Target, an HMA domain-containing protein from Bacillota (possibly just one domain of it): MKKKYKIENLGCPSCASKMEDKIKKLDGVKDVNISFISQKMKLDLDDGVDIGYILEESSKIIKSIEYDAKLVY

Starting binder, a nanobody of 117 residues: EVQLVESGGGLVQPGGSLTLSCAASGFTIRDFIVAWYRQAPGKKRELVAYIRIDGTAIYMKSVKGRFTISRDNAKNSVYLQMNSLRAEDTAVYYCAADSDDTVEMYWGQGTLVTVSS

Co-folded model of the target and the binder:
């Protein structure tokens, strides 16, 4: 199941890789790509996952690495 | 088959110029954000510049004023004009394309630029 979300104010290209590394470890996440150039998080998820949980945890991870960045969902 | 092929790399003196090309096949470059990255030996790959679908060019601080990115949708290609080259610009330069339809970016194989006396 593929999902895409905008990230506002993603200003640090190297931070995107750190965010990916942590978000990829969440249960139910098959893959994640955080693209600085498109300002998006692209998720490949297991079917039937708790998307709300994944988005909340992803939002915390993104904020922890780059304070001004905001996942929009 | 989707491919990006970089060309135009080579050996150049400091202060010199090169033009890199990124030719796309198997897809239409017009619908993609296209970026140039570079990787110096022993360093992480870093973003250099990118060009949005509408033609807006964005440059990282290290190259702003010296490099110009452009797109030519009729030739299905993107270019990087590199002027006032310095030794620290020595790297393998990669073209990458990003779209909403994939989880991954498309990448070329790279072209080597060496700036040396």
């Amino acid at each position: 199941m593929k999902k895409k979300y905008k990230i506002e104010n993603l200003g640090c290209p190297s931070c995107a890789s750190k965010m990916e590394d942590k978000i990829k470890k969440l249960d139910g996440v098959k893959d994640v790509n955080i693209s600085f150039i498109s300002q998006k998080m692209k998720l490949d998820l297991d079917d039937g996952v708790d998307i709300g949980y994944i988005l909340e945890e992803s939002s915390k991870i993104i904020k922890s690495i780059e304070y001004d960045a905001k996942l929009v969902y | 088959e989707v491919q990006l092929v970089e060309s135009g790399g080579g050996l150049v003196q400091p202060g010199g110029s090169l033009t890199l090309s990124c030719a796309a096949s198997g897809f239409t470059i017009r619908d993609f954000i296209v970026a140039w990255y570079r990787q110096a030996p022993g360093k992480k790959r870093e973003l250099v510049a990118y060009i949005r679908i509408d033609g807006t060019a964005i440059y990282m601080k290290s190259v702003k004023g010296r490099f110009t990115i452009s797109r030519d949708n009729a030739k299905n290609s993107v270019y990087l004009q590199m002027n006032s080259l310095r030794a620290e610009d020595t790297a393998v330069y990669y073209c990458a394309a990003d779209s909403d339809d994939t989880v991954e970016m498309y990448w070329g194989q790279g072209t080597l630029v060496t700036v040396s006396s």

The site spans the target's strand residues K2, K4, D31, V32, N33, S35, K40, K42, L43 and D44, along with its helical residues P13, F36, I37 and S38. Numbering runs sequentially along each chain and follows no antibody scheme.

Every structure and every effect on binding described here is computed, not measured. Each mutant is built on and compared with the best design so far, called the reference. The first reference is the starting binder, which cannot be placed reliably on the target.

## Mutant 1: E104→Y

E104→Y, in the binder's CDR3, ranks about the same as the reference. An acid gives way to an aromatic ring, but neither design docks convincingly, so there are no dependable contacts to compare. The mutation is not kept.

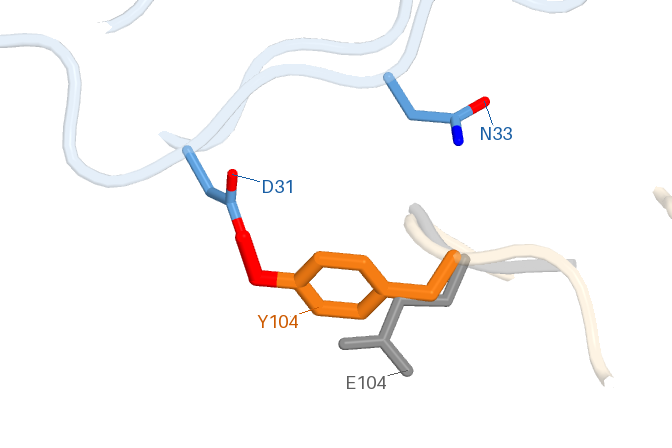
E104→Y near target D31 and N33, with the old side chain in gray, the new one in orange and target residues in blue. Dashes in these pictures mark polar contacts in a single prediction; the description keeps to bonds found in a majority of the models.

## Mutant 2: D100→Q and V103→Q

Together, the CDR3 mutations D100→Q and V103→Q are predicted to impair binding. Neutral amides replace a negative charge and a small hydrophobic group. With the binder's placement still uncertain, contacts cannot explain the decline.

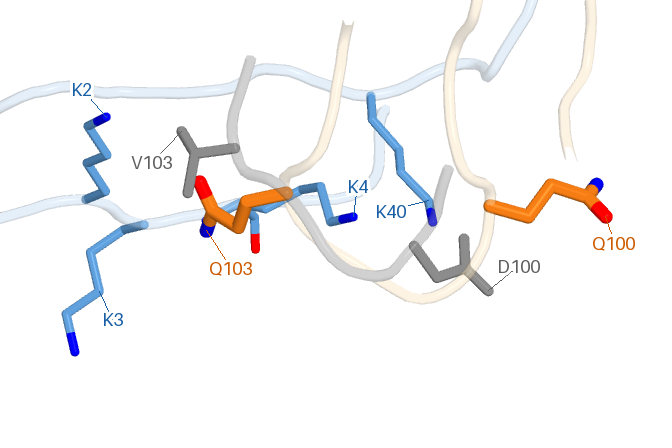
D100→Q and V103→Q with target K2, K3, K4 and K40, the old binder overlaid on the new pose.

## Mutant 3: D98→H and V103→K

Pairing D98→H with V103→K also ranks worse. The pair makes CDR3 more positive, which might be unwelcome at a site rich in lysines, but there is no trustworthy complex to support that idea. The starting binder remains the reference.

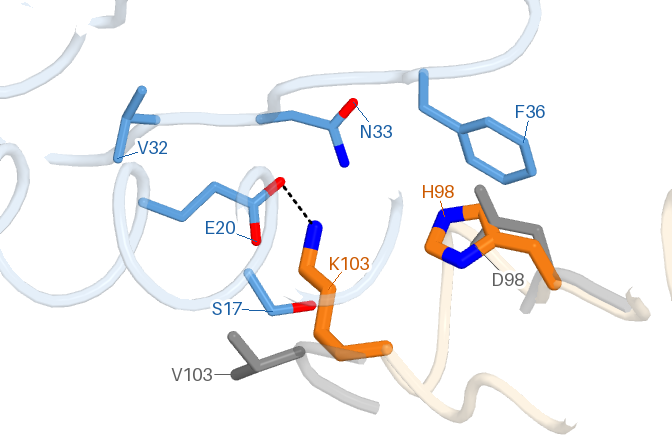
D98→H and V103→K with target S17, E20, V32, N33 and F36, the old binder overlaid on the new pose.

## Mutant 4: V103→L

V103→L leaves predicted binding essentially unchanged. A somewhat longer aliphatic side chain at this CDR3 position does not settle the binder on the target, and valine stays.

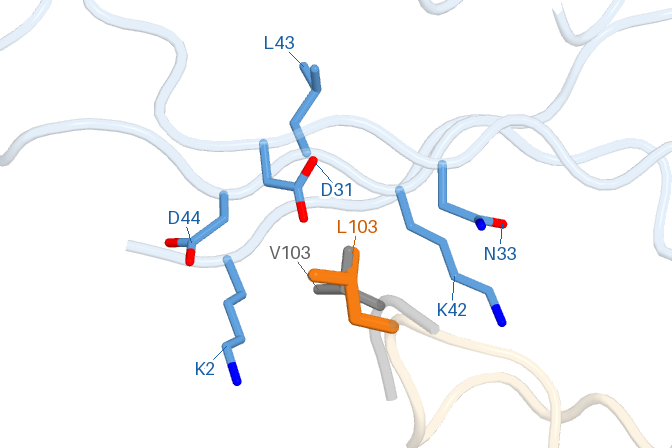
V103→L among target K2, D31, N33, K42, L43 and D44.

## Mutant 5: S99→G and V103→F

S99→G and V103→F, both in CDR3, are expected to enhance affinity greatly. For the first time the binder takes up a well-defined position. Its G99 forms a backbone hydrogen bond with target K42, while F103 nestles against target K2, D31, V32, N33, K42, L43 and D44.

Many of those neighbors are charged, but the carbon stretches of side chains such as lysine can make a good bed for an aromatic ring. Glycine may also let the loop bend in ways that serine resists. This comparison cannot divide the credit, and both mutations enter the new reference.

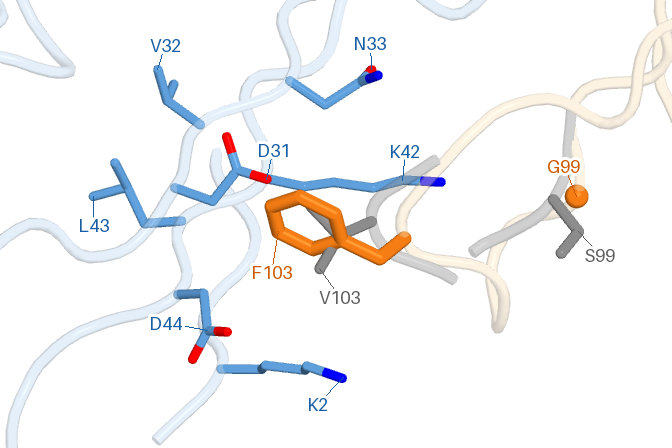
S99→G and V103→F with target K2, D31, V32, N33, K42, L43 and D44.

## Mutant 6: D100→Y

D100→Y ranks far worse. In the reference, this CDR3 aspartate forms salt bridges with target K4 and K40, and it also rests against K4 and makes a backbone hydrogen bond to it. With tyrosine, the docking becomes unreliable, probably because a bulky neutral ring cannot replace the charge pairing. D100 stays.

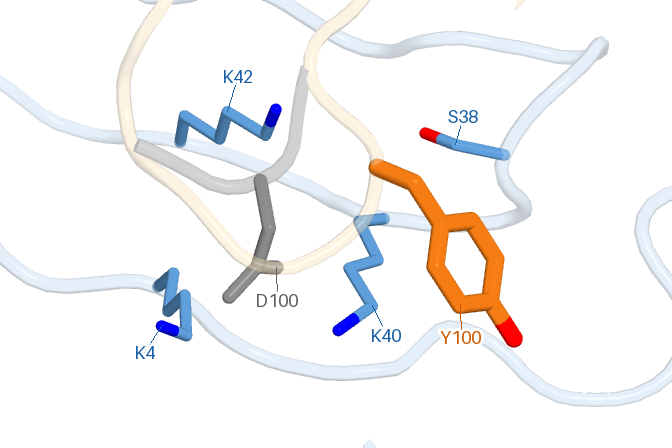
D100→Y beside target K4, S38, K40 and K42.

## Mutant 7: I58→R

In CDR2, I58→R makes no appreciable difference to predicted binding. Neither side chain keeps up a contact with the target, which likely explains why such a marked change in chemistry is tolerated. The reference keeps isoleucine.

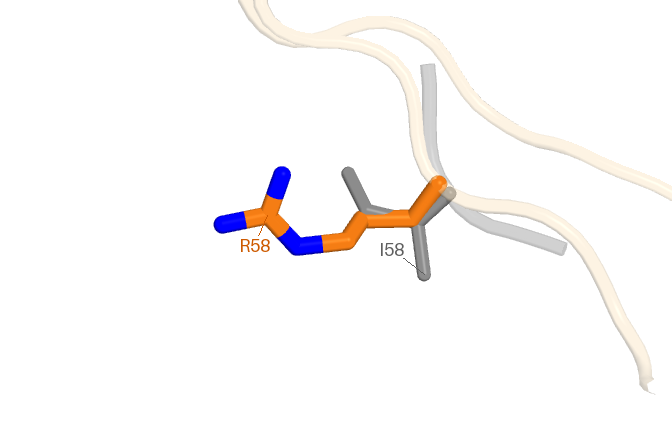
I58→R, with no target residue near enough to be drawn.

## Mutant 8: D98→L

D98→L is predicted to impair binding severely. This CDR3 aspartate hydrogen-bonds to target S35 and S38, forms a salt bridge with K42 and lies against I37. Leucine has a similar branched shape but can make none of the polar links, a plausible reason why the mutant has no settled position on the target. It is discarded.

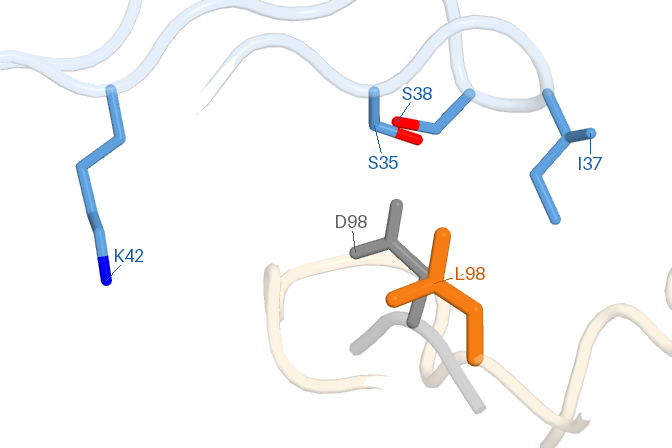
D98→L with target S35, I37, S38 and K42.

## Mutant 9: F103→L

A large drop in affinity is expected from F103→L. Leucine still reaches target D31, N33 and K42, but loses the ring's contacts with K2, V32, L43 and D44. Hydrophobicity alone thus seems insufficient here: the broad face of phenylalanine appears necessary to cover the patch. This single mutation shows that F103 matters in its own right, and it is retained.

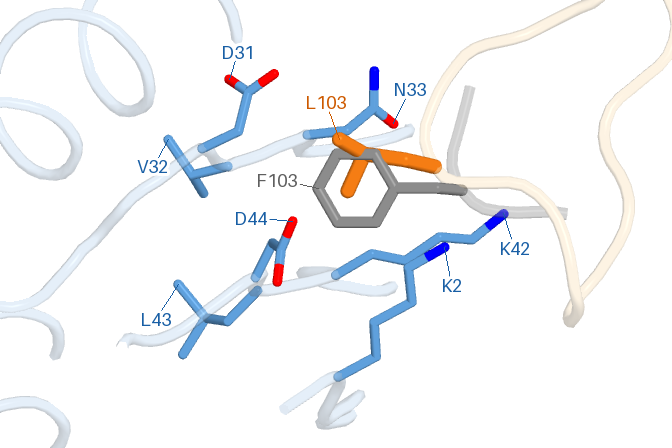
F103→L among target K2, D31, V32, N33, K42, L43 and D44.

## Mutant 10: T102→V and F103→T

The CDR3 pair T102→V and F103→T ranks far worse and is dropped. In the reference, T102 makes a backbone hydrogen bond with target K42, next to the patch that F103 covers. The mutant can no longer be placed with confidence. Losing the ring is a likely cause, although the valine may contribute too.

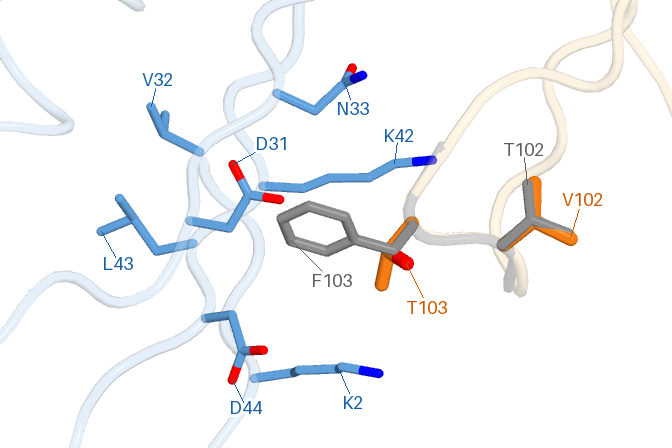
T102→V and F103→T with target residues including K2, N33 and K42, the mutant overlaid on the earlier design's pose.

## Mutant 11: R52→L

R52→L, in CDR2, is predicted to improve binding. Arginine has no lasting contact with the target, and leucine only grazes target I37, so contacts explain little of the gain. A compact nonpolar residue may simply be a better neighbor for I37 than a long, charged one. This mutant becomes the reference.

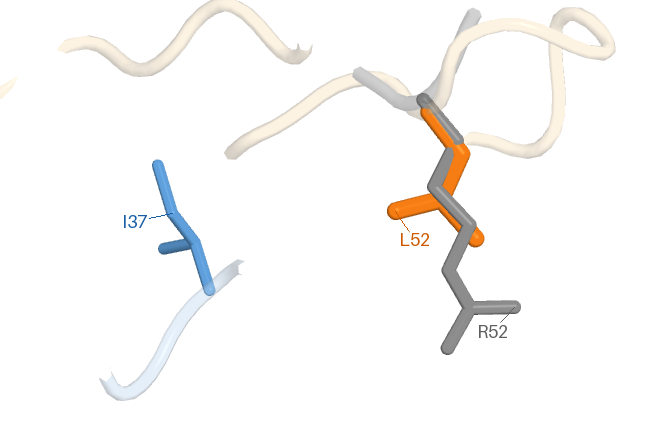
R52→L near target I37.

## Mutant 12: Y50→V and T102→Q

Combining Y50→V in CDR2 with T102→Q in CDR3 is expected to reduce affinity sharply. Binder Y50 lies against target F36 and I37, whereas valine reaches only I37. Q102 preserves the backbone hydrogen bond to target K42, but the adjacent F103 loses touch with target K2. Reduced packing in both places may account for the result, though neither mutation can be singled out. Neither is kept.

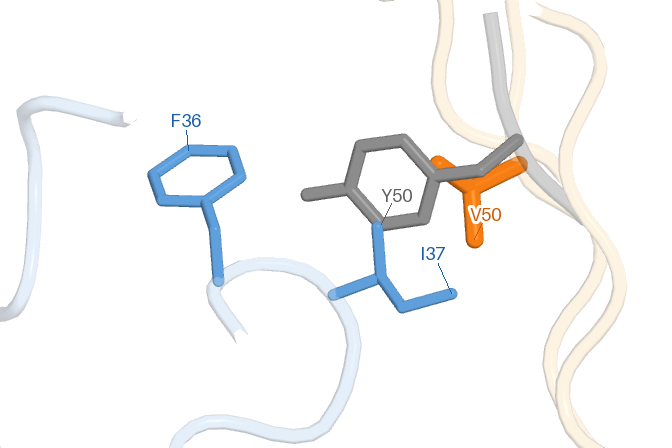
Y50→V beside target F36 and I37.

## Mutant 13: E104→Y

Made on the current reference, E104→Y ranks better. The CDR3 glutamate sits close to target D31, where the like charges presumably repel. Tyrosine removes that charge, hydrogen-bonds to D31 and rests against it, and it is carried forward.

The same mutation makes no clear difference in the starting binder. A reasonable inference is that a local refinement pays off only once the rest of the loop holds it in place.

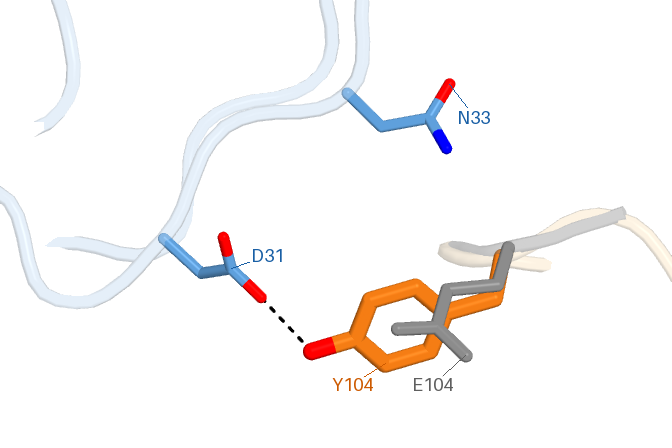
E104→Y next to target D31 and N33.

## Mutant 14: F103→T

On its own, F103→T is predicted to impair binding greatly. A small polar side chain replaces the ring that lies across target K2, D31 to N33 and K42 to D44, and the binder's placement becomes uncertain. Even with L52 and Y104 present, the interface appears to depend on F103, which stays.

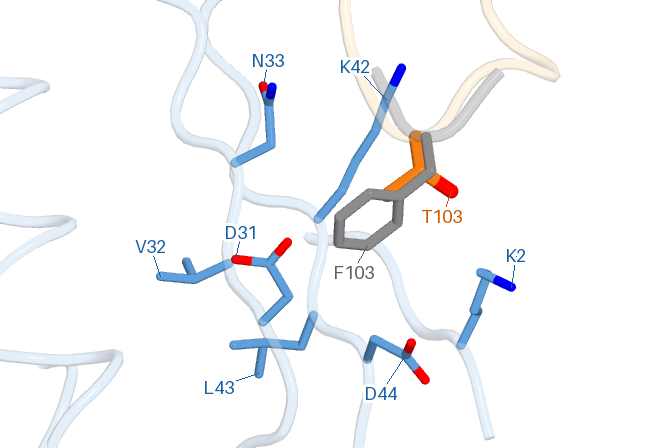
F103→T with target residues including K2, V32, K42 and D44, the mutant overlaid on the earlier design's pose.

## Mutant 15: G99→D and D101→S

The mutant carrying G99→D and D101→S in CDR3 ranks far worse. Position 99 keeps its backbone hydrogen bond to target K42, and binder F103 even gains one to target N33. However, D101's salt bridge with target K4 disappears, and serine makes no stable contact in its place.

Net charge is unchanged, so the location of the acid may be what counts, or the loop may need glycine's flexibility. The pair cannot distinguish these explanations, and the reference stands.

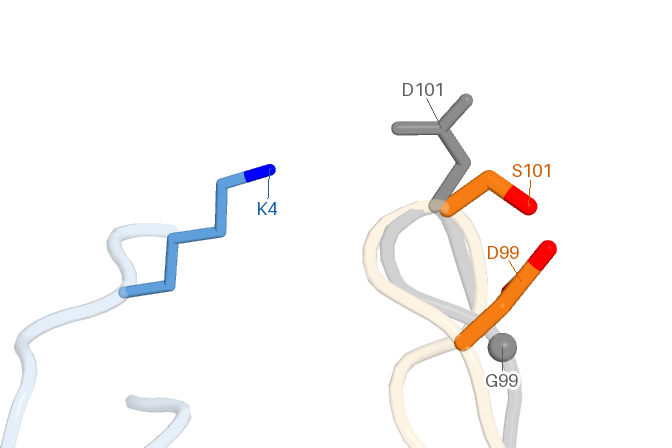
G99→D and D101→S with target K4.

## Mutant 16: D98→L

Repeated on this later reference, D98→L is again expected to reduce affinity steeply. Without the carboxylate that links to target S35, S38 and K42, no dependable complex emerges. Gains elsewhere apparently cannot make up for this polar network, so D98 remains.

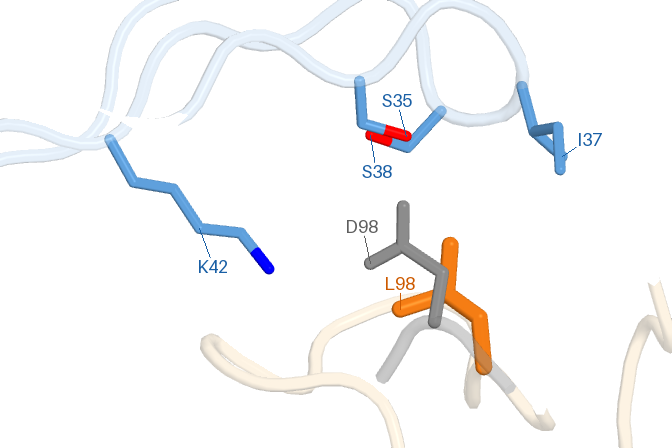
D98→L beside target S35, I37, S38 and K42.

## Mutant 17: Y50→L

Y50→L, in CDR2, is predicted to impair binding. Leucine holds on to target I37 but, like valine, misses F36. Elsewhere, binder M105 gains contact with target I37, while Y104 no longer rests against target D31. The tyrosine ring seems better able to span the two hydrophobic helix residues, and it is kept.

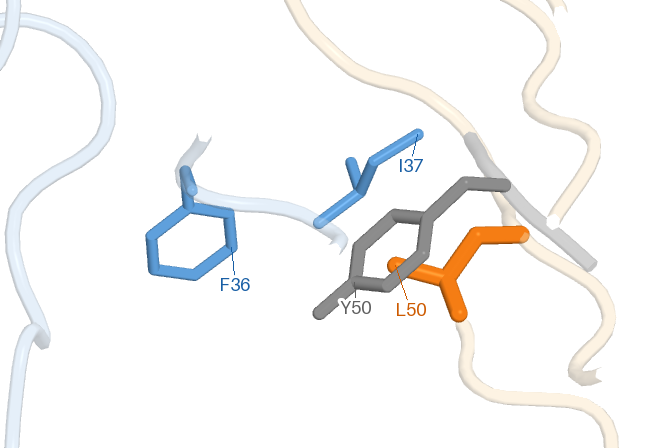
Y50→L with target F36 and I37.

## The final design and what the target favors

The best design is mutant 13, which carries R52→L, S99→G, V103→F and E104→Y. It ranks far better than the starting binder, and its interface is predicted with confidence.

Final sequence: EVQLVESGGGLVQPGGSLTLSCAASGFTIRDFIVAWYRQAPGKKRELVAYILIDGTAIYMKSVKGRFTISRDNAKNSVYLQMNSLRAEDTAVYYCAADGDDTFYMYWGQGTLVTVSS

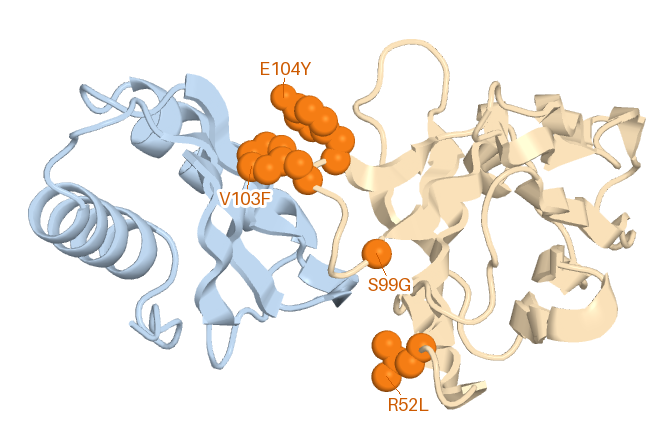
The whole final complex, with the target in pale blue, the binder in pale orange and the side chains that differ from the start as orange spheres.

The predictions favor a binder whose CDR3 combines aromatic packing with well-placed acids. Phenylalanine at 103 covers the strand surface around target V32 and K42. Aspartate at 98 ties together target S35, S38 and K42, while aspartate at 100 pairs with target K4 and K40. Binder D101 also pairs with target K4, and G99 and T102 make backbone hydrogen bonds with target K42, though none of these three is tested alone. Once the loop is seated, tyrosine at 104 suits target D31.

A second, hydrophobic area centers on target F36 and I37. It favors tyrosine at binder position 50 and leucine over arginine at 52. The binder's I33 and A35 in CDR1 and L47 in the framework also pack there, but are never varied.

The changes to avoid, by these predictions, are trading the rings at 50 and 103 for smaller side chains, replacing the acids at 98 and 100 with hydrophobic residues, and leaving a negative charge at 104 beside target D31.